# A nanobody against a DUF4806 domain-containing protein from Aphidinae

The starting design was a nanobody (VHH) modelled against a DUF4806 domain-containing protein from Aphidinae, with its three CDRs and part of its framework spread across the target's helices and loops. Residues are numbered sequentially along each chain, not by an antibody scheme.

Target, possibly a single domain of the protein: MDNRSNSAFPQPKLPASLVDLLPINSNKTLYAVESLLQVEGCIKNKEELVKDFLLLKIGNRHNSLNSAVTAIFDLCFERSYASIFSYHGKTKKSFKALGIFQVMQDTLSGRVNSPQDTDTITKVIINILKHAKK

Starting design: QVQLVESGGGLVQAGDSLRLSCAASGRTADIYQMGWFRQAPGKERERVASIEWDEGDTDYADSVKGRFTISRDNAKRTLYLQMNTLKPEDTAVYYCAAVTFSMKQYWGQGTQVTVSS

The two are predicted to dock like this:
């Protein structure tokens, strides 16, 4: 808990289900998703719900890690909105820092058997973000 | 990683105007919302006004509606509060604050505003 219960800023209006906010297509929606993922006492339930939703949606239809990462990204974000990010966030918003990205990685964990697989996930995300400008 | 520095406070007469500024530096790209807060002696800190950094949507406490205006200049990484028709009850330390998309909050050191009757 990072003092969210004592936050000076108003909490976003939150829907009954986090998955109803996906794919993320605005700053307000991104903030709502990230807020829900950081609510103390509910973090694991919210993350598990999103993870379970993502696992259900991709099923076994993606035989490559690249395809699975791409499918999960598109379930979570609209590409046009994603143009506001870069992976490391030097001048743009940081994708790496997002709670929803951690959930995406957790969803993909069953497909990761080596450090090379983790590197593949990162490379796919970087490539998607680069091309999201269009 | 975000640093906030307020300026523009001072001693003024009731009915006067004053403009506060807040310079933001560091990793400002992750800022979702900024705001002005104030704390009078013996009272709890309260939100005065807030603004969505990219979209510009604003919100005001009822006690300042119509008198105070929040604005920002994203290129200069600066937040403003124009305070018109100041009253003695506006006397407080005014704080600039920011919240990021990762829900981290950052605070300035505060600037004193004193309104004499």
């Amino acid at each position: 808990m990072d003092n969210r219960s004592n936050s000076a800023f108003p909490q976003p209006k939150l829907p009954a289900s986090l998955v109803d906010l996906l794919p993320i297509n605005s700053n307000k929606t991104l903030y709502a998703v990230e807020s829900l993922l950081q609510v103390e006492g509910c973090i694991k339930n919210k993350e598990e719900l999103v993870k379970d939703f993502l696992l259900l949606k991709i099923g076994n239809r993606h035989n490559s890690l690249n395809s699975a990462v791409t499918a999960i990204f598109d379930l979570c974000f609209e590409r046009s909105y994603a143009s506001i990010f870069s992976y490391h966030g030097k001048t743009k918003k940081s994708f790496k820092a997002l709670g929803i990205f951690q959930v995406m990685q957790d969803t993909l964990s069953g497909r990761v058997n080596s450090p090379q697989d983790t590197d593949t996930i990162t490379k796919v995300i970087i490539n998607i973000l680069k091309h999201a400008k269009k | 990683q975000v640093q906030l520095v307020e300026s523009g406070g001072g001693l003024v007469q009731a009915g006067d105007s004053l403009r506060l500024s807040c310079a933001a530096s560091g990793r400002t790209a992750d800022i979702y919302q900024m705001g002005w807060f104030r704390q009078a002696p013996g009272k709890e800190r309260e939100r005065v006004a807030s603004i969505e950094w990219d979209e510009g949507d604003t919100d005001y406490a009822d006690s300042v509606k119509g008198r105070f205006t929040i604005s920002r200049d994203n290129a200069k990484r600066t937040l403003y509060l124009q305070m018109n028709t100041l009253k003695p009850e506006d006397t407080a330390v005014y704080y600039c604050a920011a919240v990021t998309f990762s829900m981290k909050q950052y605070w300035g050191q505060g600037t004193q505003v004193t309104v004499s009757s």

Binder Q33, F37, S50, A97 and V99 surrounded target F9. Binder Y32, F101 and M103 lay along the target's helical stretch from N27 to Q38, while CDR1 met the target loop from G89 to S94. In CDR2, E52 and D57 formed salt bridges with target K28, and D54 with target K93.

All structures and binding outcomes described here were computed, and none was measured.

## CDR3 and the helical face

Step 1, I31->L/S102->L/M103->L, was predicted to strengthen binding. Binder S102 had only grazed target Q38, whereas L102 rested against target A97 and L98. Binder L103 kept the methionine's contacts with target Y31, E34, S35 and Q38, and position 31 still had no stable partner. Added nonpolar contact may have helped, although no mutation was tested alone. All three were carried forward.

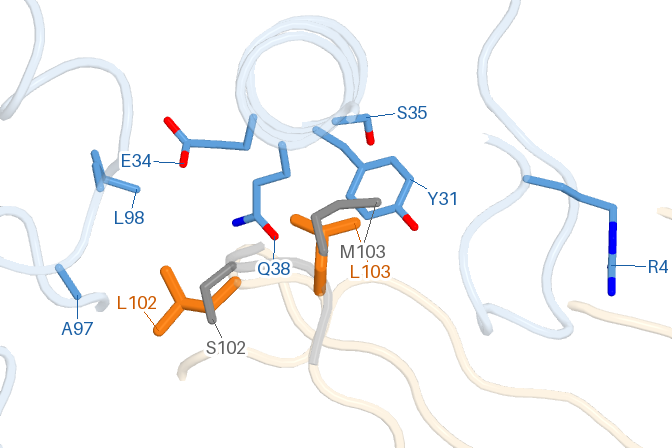
M103->L and S102->L near target Y31, E34, Q38, A97 and L98, with old side chains gray, new ones orange and target residues blue. Here and below, any dashes link polar atoms that lie close in one sampled model; a bond that most other predictions lack is treated as absent in the text.

## CDR1, CDR2 and the target lysines

In step 2, D30->N/Y32->F/D59->E, computed binding went down relative to the best design so far. Binder F32 kept the tyrosine's contacts with target N27, K28 and Y31, and E59, like the aspartate, only brushed target P10. Binder N30 gained a hydrogen bond to the target S94 backbone, but binder R27 lost its bonds to the backbone of target K90 and K92. Removing a negative charge beside this lysine-rich loop may also have mattered.

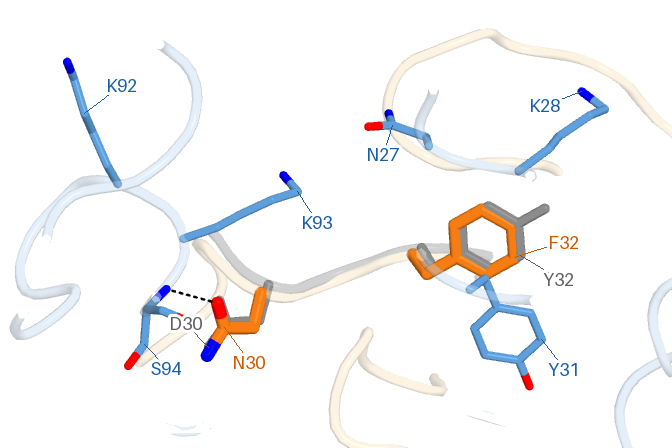
Y32->F and D30->N with target N27, K28, Y31 and K92 to S94.

Step 3, Y32->N/G35->L/D54->N, was computed to be strongly unfavorable. The variant could not be placed reliably, so only the former contacts offer clues. It removed the binder ring that had covered target N27, K28 and Y31, neutralized the partner of target K93, and added bulk at a glycine near target F9.

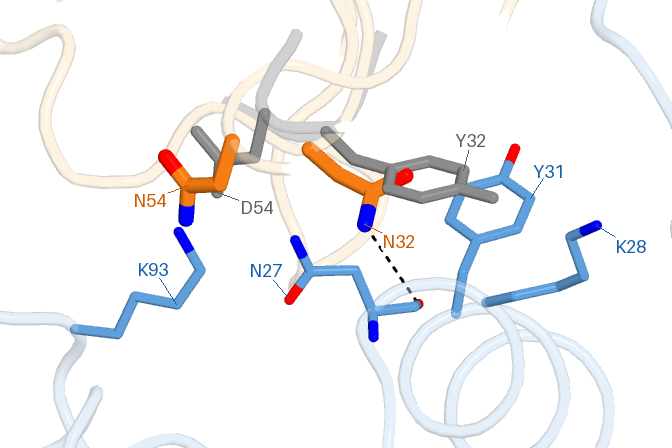
Y32->N and D54->N with target N27, K28, Y31 and K93.

Step 4, A29->E/D30->S, was expected to reduce affinity. The backbone of binder A29 had hydrogen-bonded to target K93, but E29 merely skimmed target G89 to K93 and formed no salt bridge. Binder S30 lost the aspartate's light contact with target K93 and S94. Backbone fit may matter more here than having an acid near the lysines.

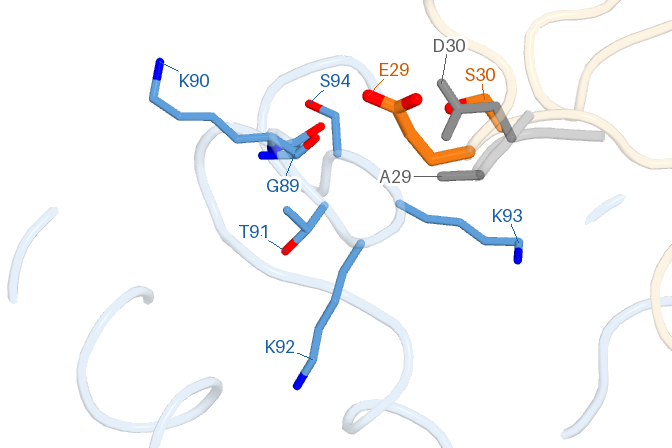
A29->E and D30->S beside the target loop from G89 to S94.

With D54->Y/D57->Q in step 5, computed binding went down. Binder D54 had formed a hydrogen bond with target N27 and a salt bridge with target K93, and binder D57 had paired with target K28. Their neutral replacements made only glancing contact. Binder E55 picked up a hydrogen bond to target N27, apparently too little to offset the lost charge pairing.

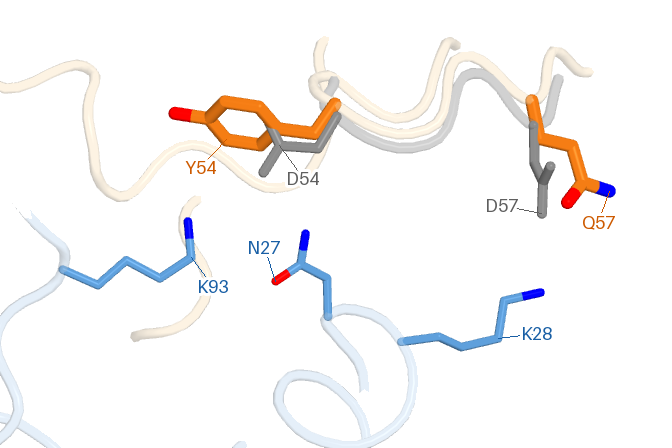
D54->Y and D57->Q with target N27, K28 and K93.

## Around target F9 and Y31

Step 6, M34->I/V99->Q, was expected to enhance affinity. Binder Q99 kept the valine's contact with target F9 and also lay against target Y31, hydrogen-bonding to it. Binder Q33 gained a hydrogen bond to the same tyrosine, and E55 a salt bridge with target K28, although D54 lost its bond to target N27. Binder position 34 stayed marginal to the interface. Glutamine plausibly suits a site offering both aromatic surface and a hydroxyl, but its effect was not isolated. Both mutations were kept.

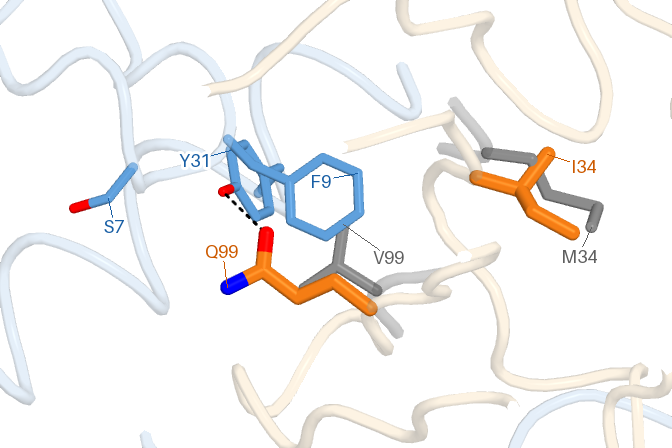
V99->Q and M34->I with target S7, F9 and Y31.

Step 7, Q33->Y/L102->S, was predicted to weaken binding greatly. Binder Y33 touched target F9, P10 and Y31 but lacked the glutamine's hydrogen bond, and binder Q99 no longer rested against target Y31, suggesting that the ring crowded this site. Binder S102 retained a backbone hydrogen bond to target Q38 while losing the leucine's contacts with target A97 and L98.

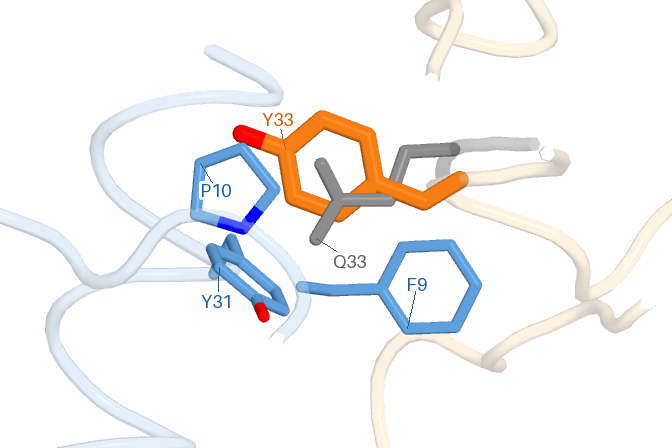
Q33->Y with target F9, P10 and Y31.

In step 8, G35->S/F101->R/L102->P, computed binding went down sharply, and no dependable binding mode emerged. Binder F101 had sat among target N27, L30, Y31 and K93, where arginine would bring positive charge to a partly nonpolar patch beside a lysine. Proline could also have distorted the CDR3 backbone that bonded to target Q38.

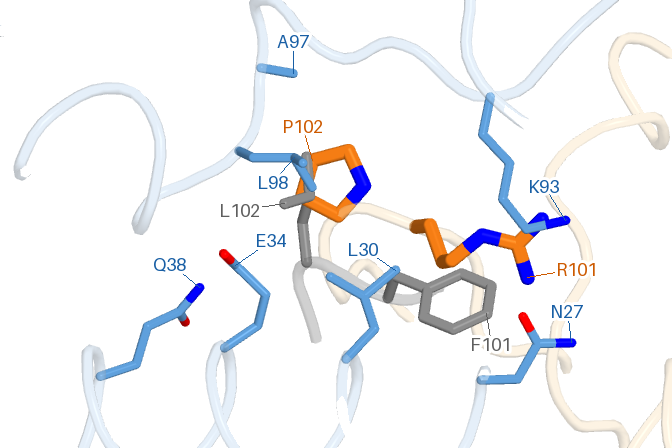
F101->R and L102->P, superimposed on the earlier design's pose, with target N27, L30, Q38, K93, A97 and L98.

Step 9, Q33->Y/F101->L, was computed to be highly unfavorable. Binder Y33 again traded the hydrogen bond to target Y31 for broader contact. Binder L101 reached target N27 and K93 but not L30 or Y31. The salt bridges from binder D54 and E55 disappeared, while binder D30 gained one with target K93. The recurrence of Y33 made it a suspect, although either mutation could have contributed.

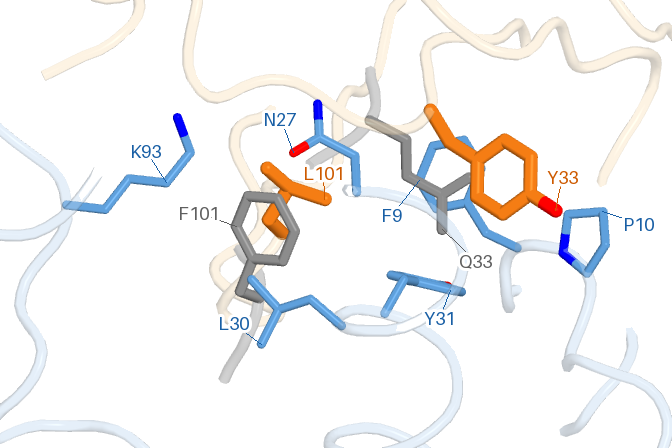
F101->L and Q33->Y with target F9, P10, N27, L30, Y31 and K93.

Y32->M/Q105->Y, in step 10, was expected to reduce affinity substantially. Binder M32 stayed against target N27 but left target K28 and Y31 for K93. Binder F101 drew away from target N27 and L30, and binder Q33 lost its bond to target Y31. A new hydrogen bond from binder Y105 to the target F9 backbone did not compensate. The ring at position 32 may help hold its neighbors on the helix.

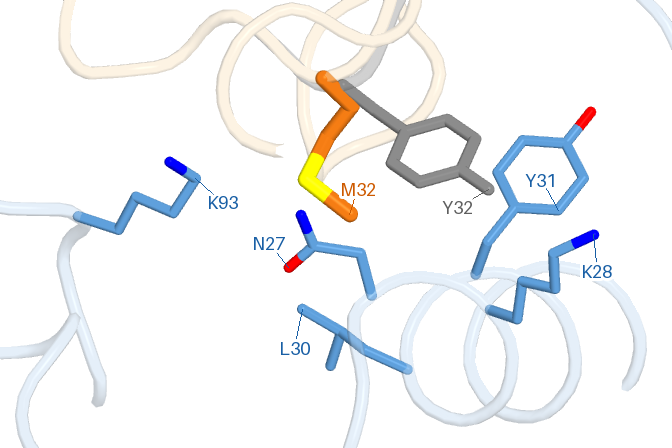
Y32->M with target N27, K28, L30, Y31 and K93.

Step 11, Q33->L/S50->M, was predicted to weaken binding. Both new side chains touched target P10 as well as F9. Binder L33 also met target Y31 but could not hydrogen-bond to it, and binder E55 lost its salt bridge with target K28. Extra nonpolar contact seemed a poor exchange for these polar interactions.

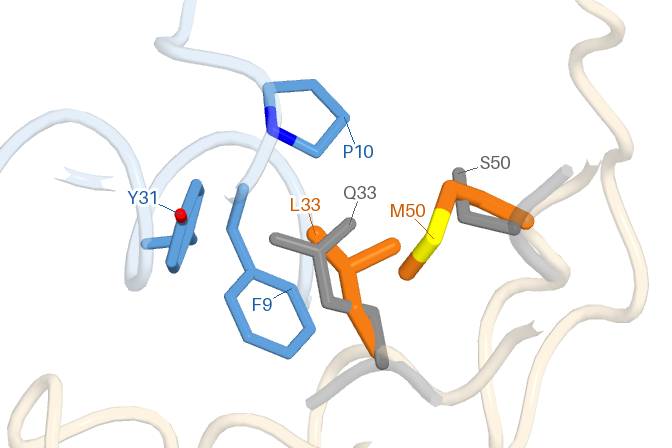
Q33->L and S50->M with target F9, P10 and Y31.

In step 12, F101->L/L102->S, computed binding went up. Binder L101 preserved the phenylalanine's contacts with target N27, L30, Y31 and K93 and added target F85, while S102 stayed against target A97 and L98. In CDR1, A29, D30 and L31 gained interactions with target K92, S94 and K93, respectively, as R27 released the backbone of target K90 and K92. Each mutation had fared badly alongside Y33, which points to that tyrosine as the likely problem in steps 7 and 9, though the pair may also depend on each other. This variant became the best design so far.

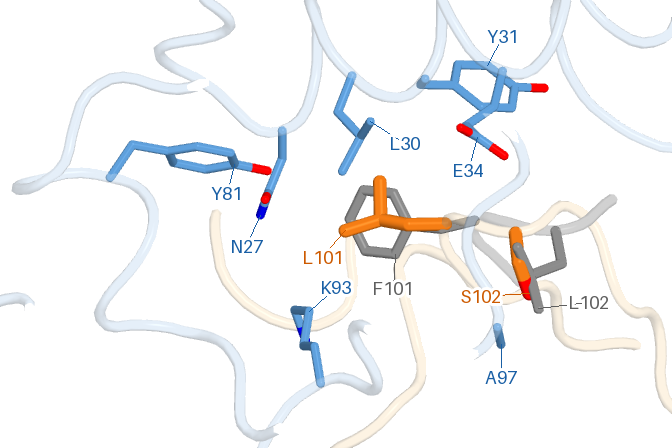
F101->L and L102->S with target N27, L30, Y31, Y81, K93 and A97.

## Along CDR1 and its neighbors

Step 13, A29->E/D30->E/L31->A, was predicted to weaken binding markedly. Binder E29 kept the backbone hydrogen bond to target K93 but lost the alanine's contact with target K92. Binder E30 no longer bonded to the target S94 backbone, nor A31 to target K93. Longer acids and a shortened neighbor probably spoiled the close fit between the loops.

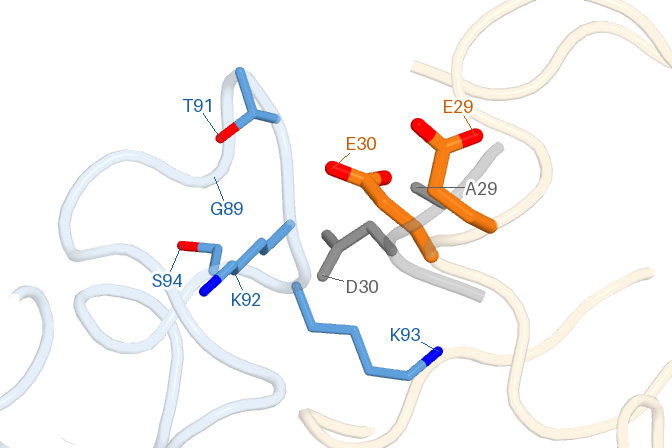
A29->E and D30->E with target G89, T91, K92, K93 and S94.

Step 14, R27->N/I34->F, was computed to be unfavorable. Binder N27 hydrogen-bonded to the backbone of target G89, which the arginine had only brushed, and binder F34 remained peripheral to target F9. However, the salt bridges from binder E52 to target K28 and from binder D54 to target K93 were lost. Contacts at the mutated positions do not explain this.

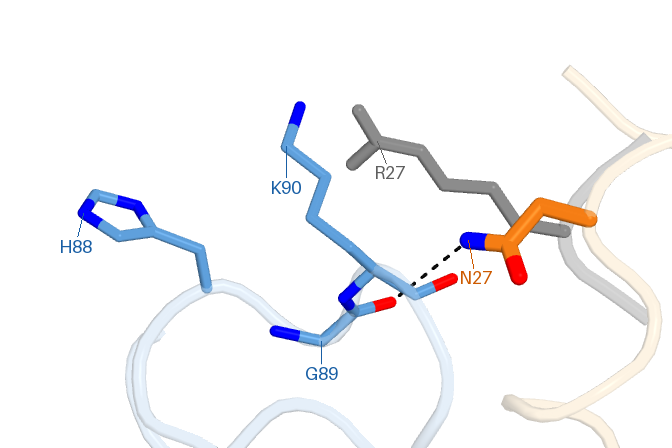
R27->N with target H88, G89 and K90.

With D30->Y/L101->N in step 15, computed binding went down steeply. The nanobody shifted, with binder Y30 bonding to the backbone of target I84 and K93 instead of S94. Binder N101 formed hydrogen bonds with target N27, Y31, Y81 and K93 but left target F85, and binder A29 and L31 lost their backbone bonds to target K93. The new polar contacts apparently could not replace the earlier nonpolar fit and loop alignment.

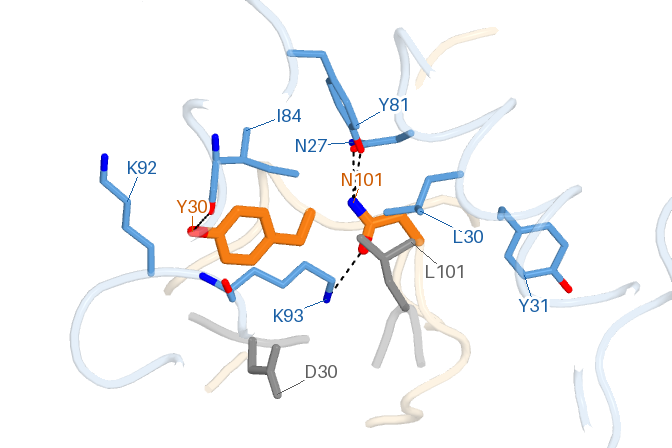
L101->N and D30->Y with target N27, L30, Y31, Y81, I84 and K93.

Step 16, A29->L/Y32->T/A98->V, was expected to reduce affinity greatly, and the nanobody's placement became uncertain. The mutations enlarged the binder alanines near target K92 and F9 and removed the ring lying on target N27 and Y31. As in steps 3 and 10, a large predicted loss accompanied a nonaromatic residue at binder position 32, though always with other mutations.

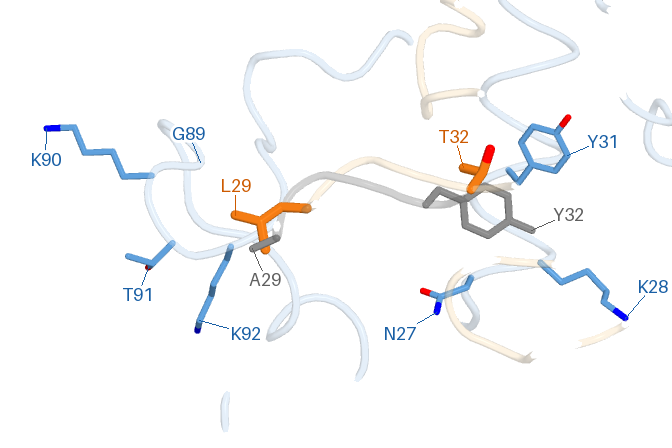
A29->L and Y32->T with target N27, K28, Y31 and G89 to K92.

Step 17, I34->G/G35->K, was predicted to weaken binding severely. Both original residues had only grazed target F9, yet the nanobody moved, leaving G34 without a stable partner and K35 just reaching target Y31. Binder Q33 lost its hold on target F9 and Y31, and binder F37 on target A8. Position 34 usually faces a nanobody's core, so glycine may have loosened the fold, while lysine may have obstructed the pocket for target F9.

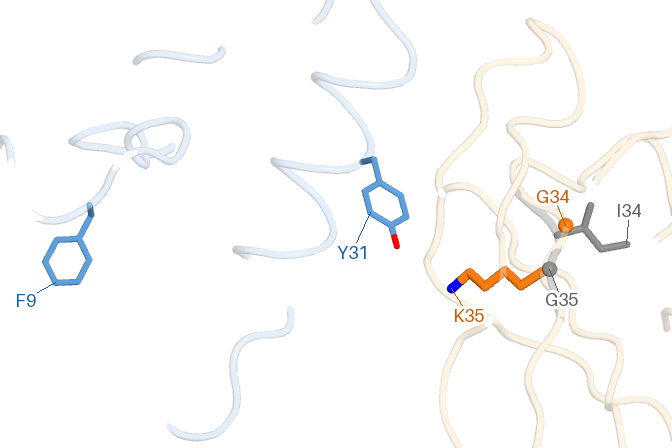
G35->K and I34->G with target F9 and Y31.

## The whole interface

The best design overall came from step 12 and carried I31->L/M34->I/V99->Q/F101->L/M103->L, with position 102 back to serine. Its interface was modelled with confidence, and its predicted binding was far stronger than that of the starting design.

Final design: QVQLVESGGGLVQAGDSLRLSCAASGRTADLYQIGWFRQAPGKERERVASIEWDEGDTDYADSVKGRFTISRDNAKRTLYLQMNTLKPEDTAVYYCAAQTLSLKQYWGQGTQVTVSS

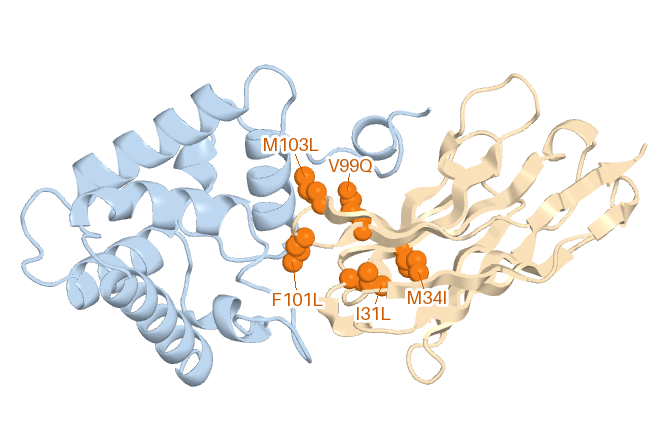
The whole final complex, with the target pale blue, the binder pale orange and side chains that differ from the start as orange spheres.

Because mutations were always combined, the preferences at single positions are inferences. The predictions favor enclosing target F9 with binder Q33, F37, S50, A97 and Q99, with the glutamines also hydrogen-bonding to target Y31. Along the target's helical face, they favor an aromatic ring at binder position 32, preferably tyrosine, and nonpolar side chains such as leucine at 101 and 103. Binder position 102 can hold serine or leucine, depending on its neighbors.

The predictions also favor acids at binder positions 52, 54 and 57 to pair with target K28 and K93, and binder A29, D30 and L31 to fit closely against target K92 to S94. They argue against neutralizing the CDR2 acids, enlarging binder position 29, or placing tyrosine or leucine at 33, a polar residue at 101 or a side chain at 35. Added contacts were generally not favored when they came at the expense of hydrogen bonding to target Y31 or the CDR2 salt bridge to target K93.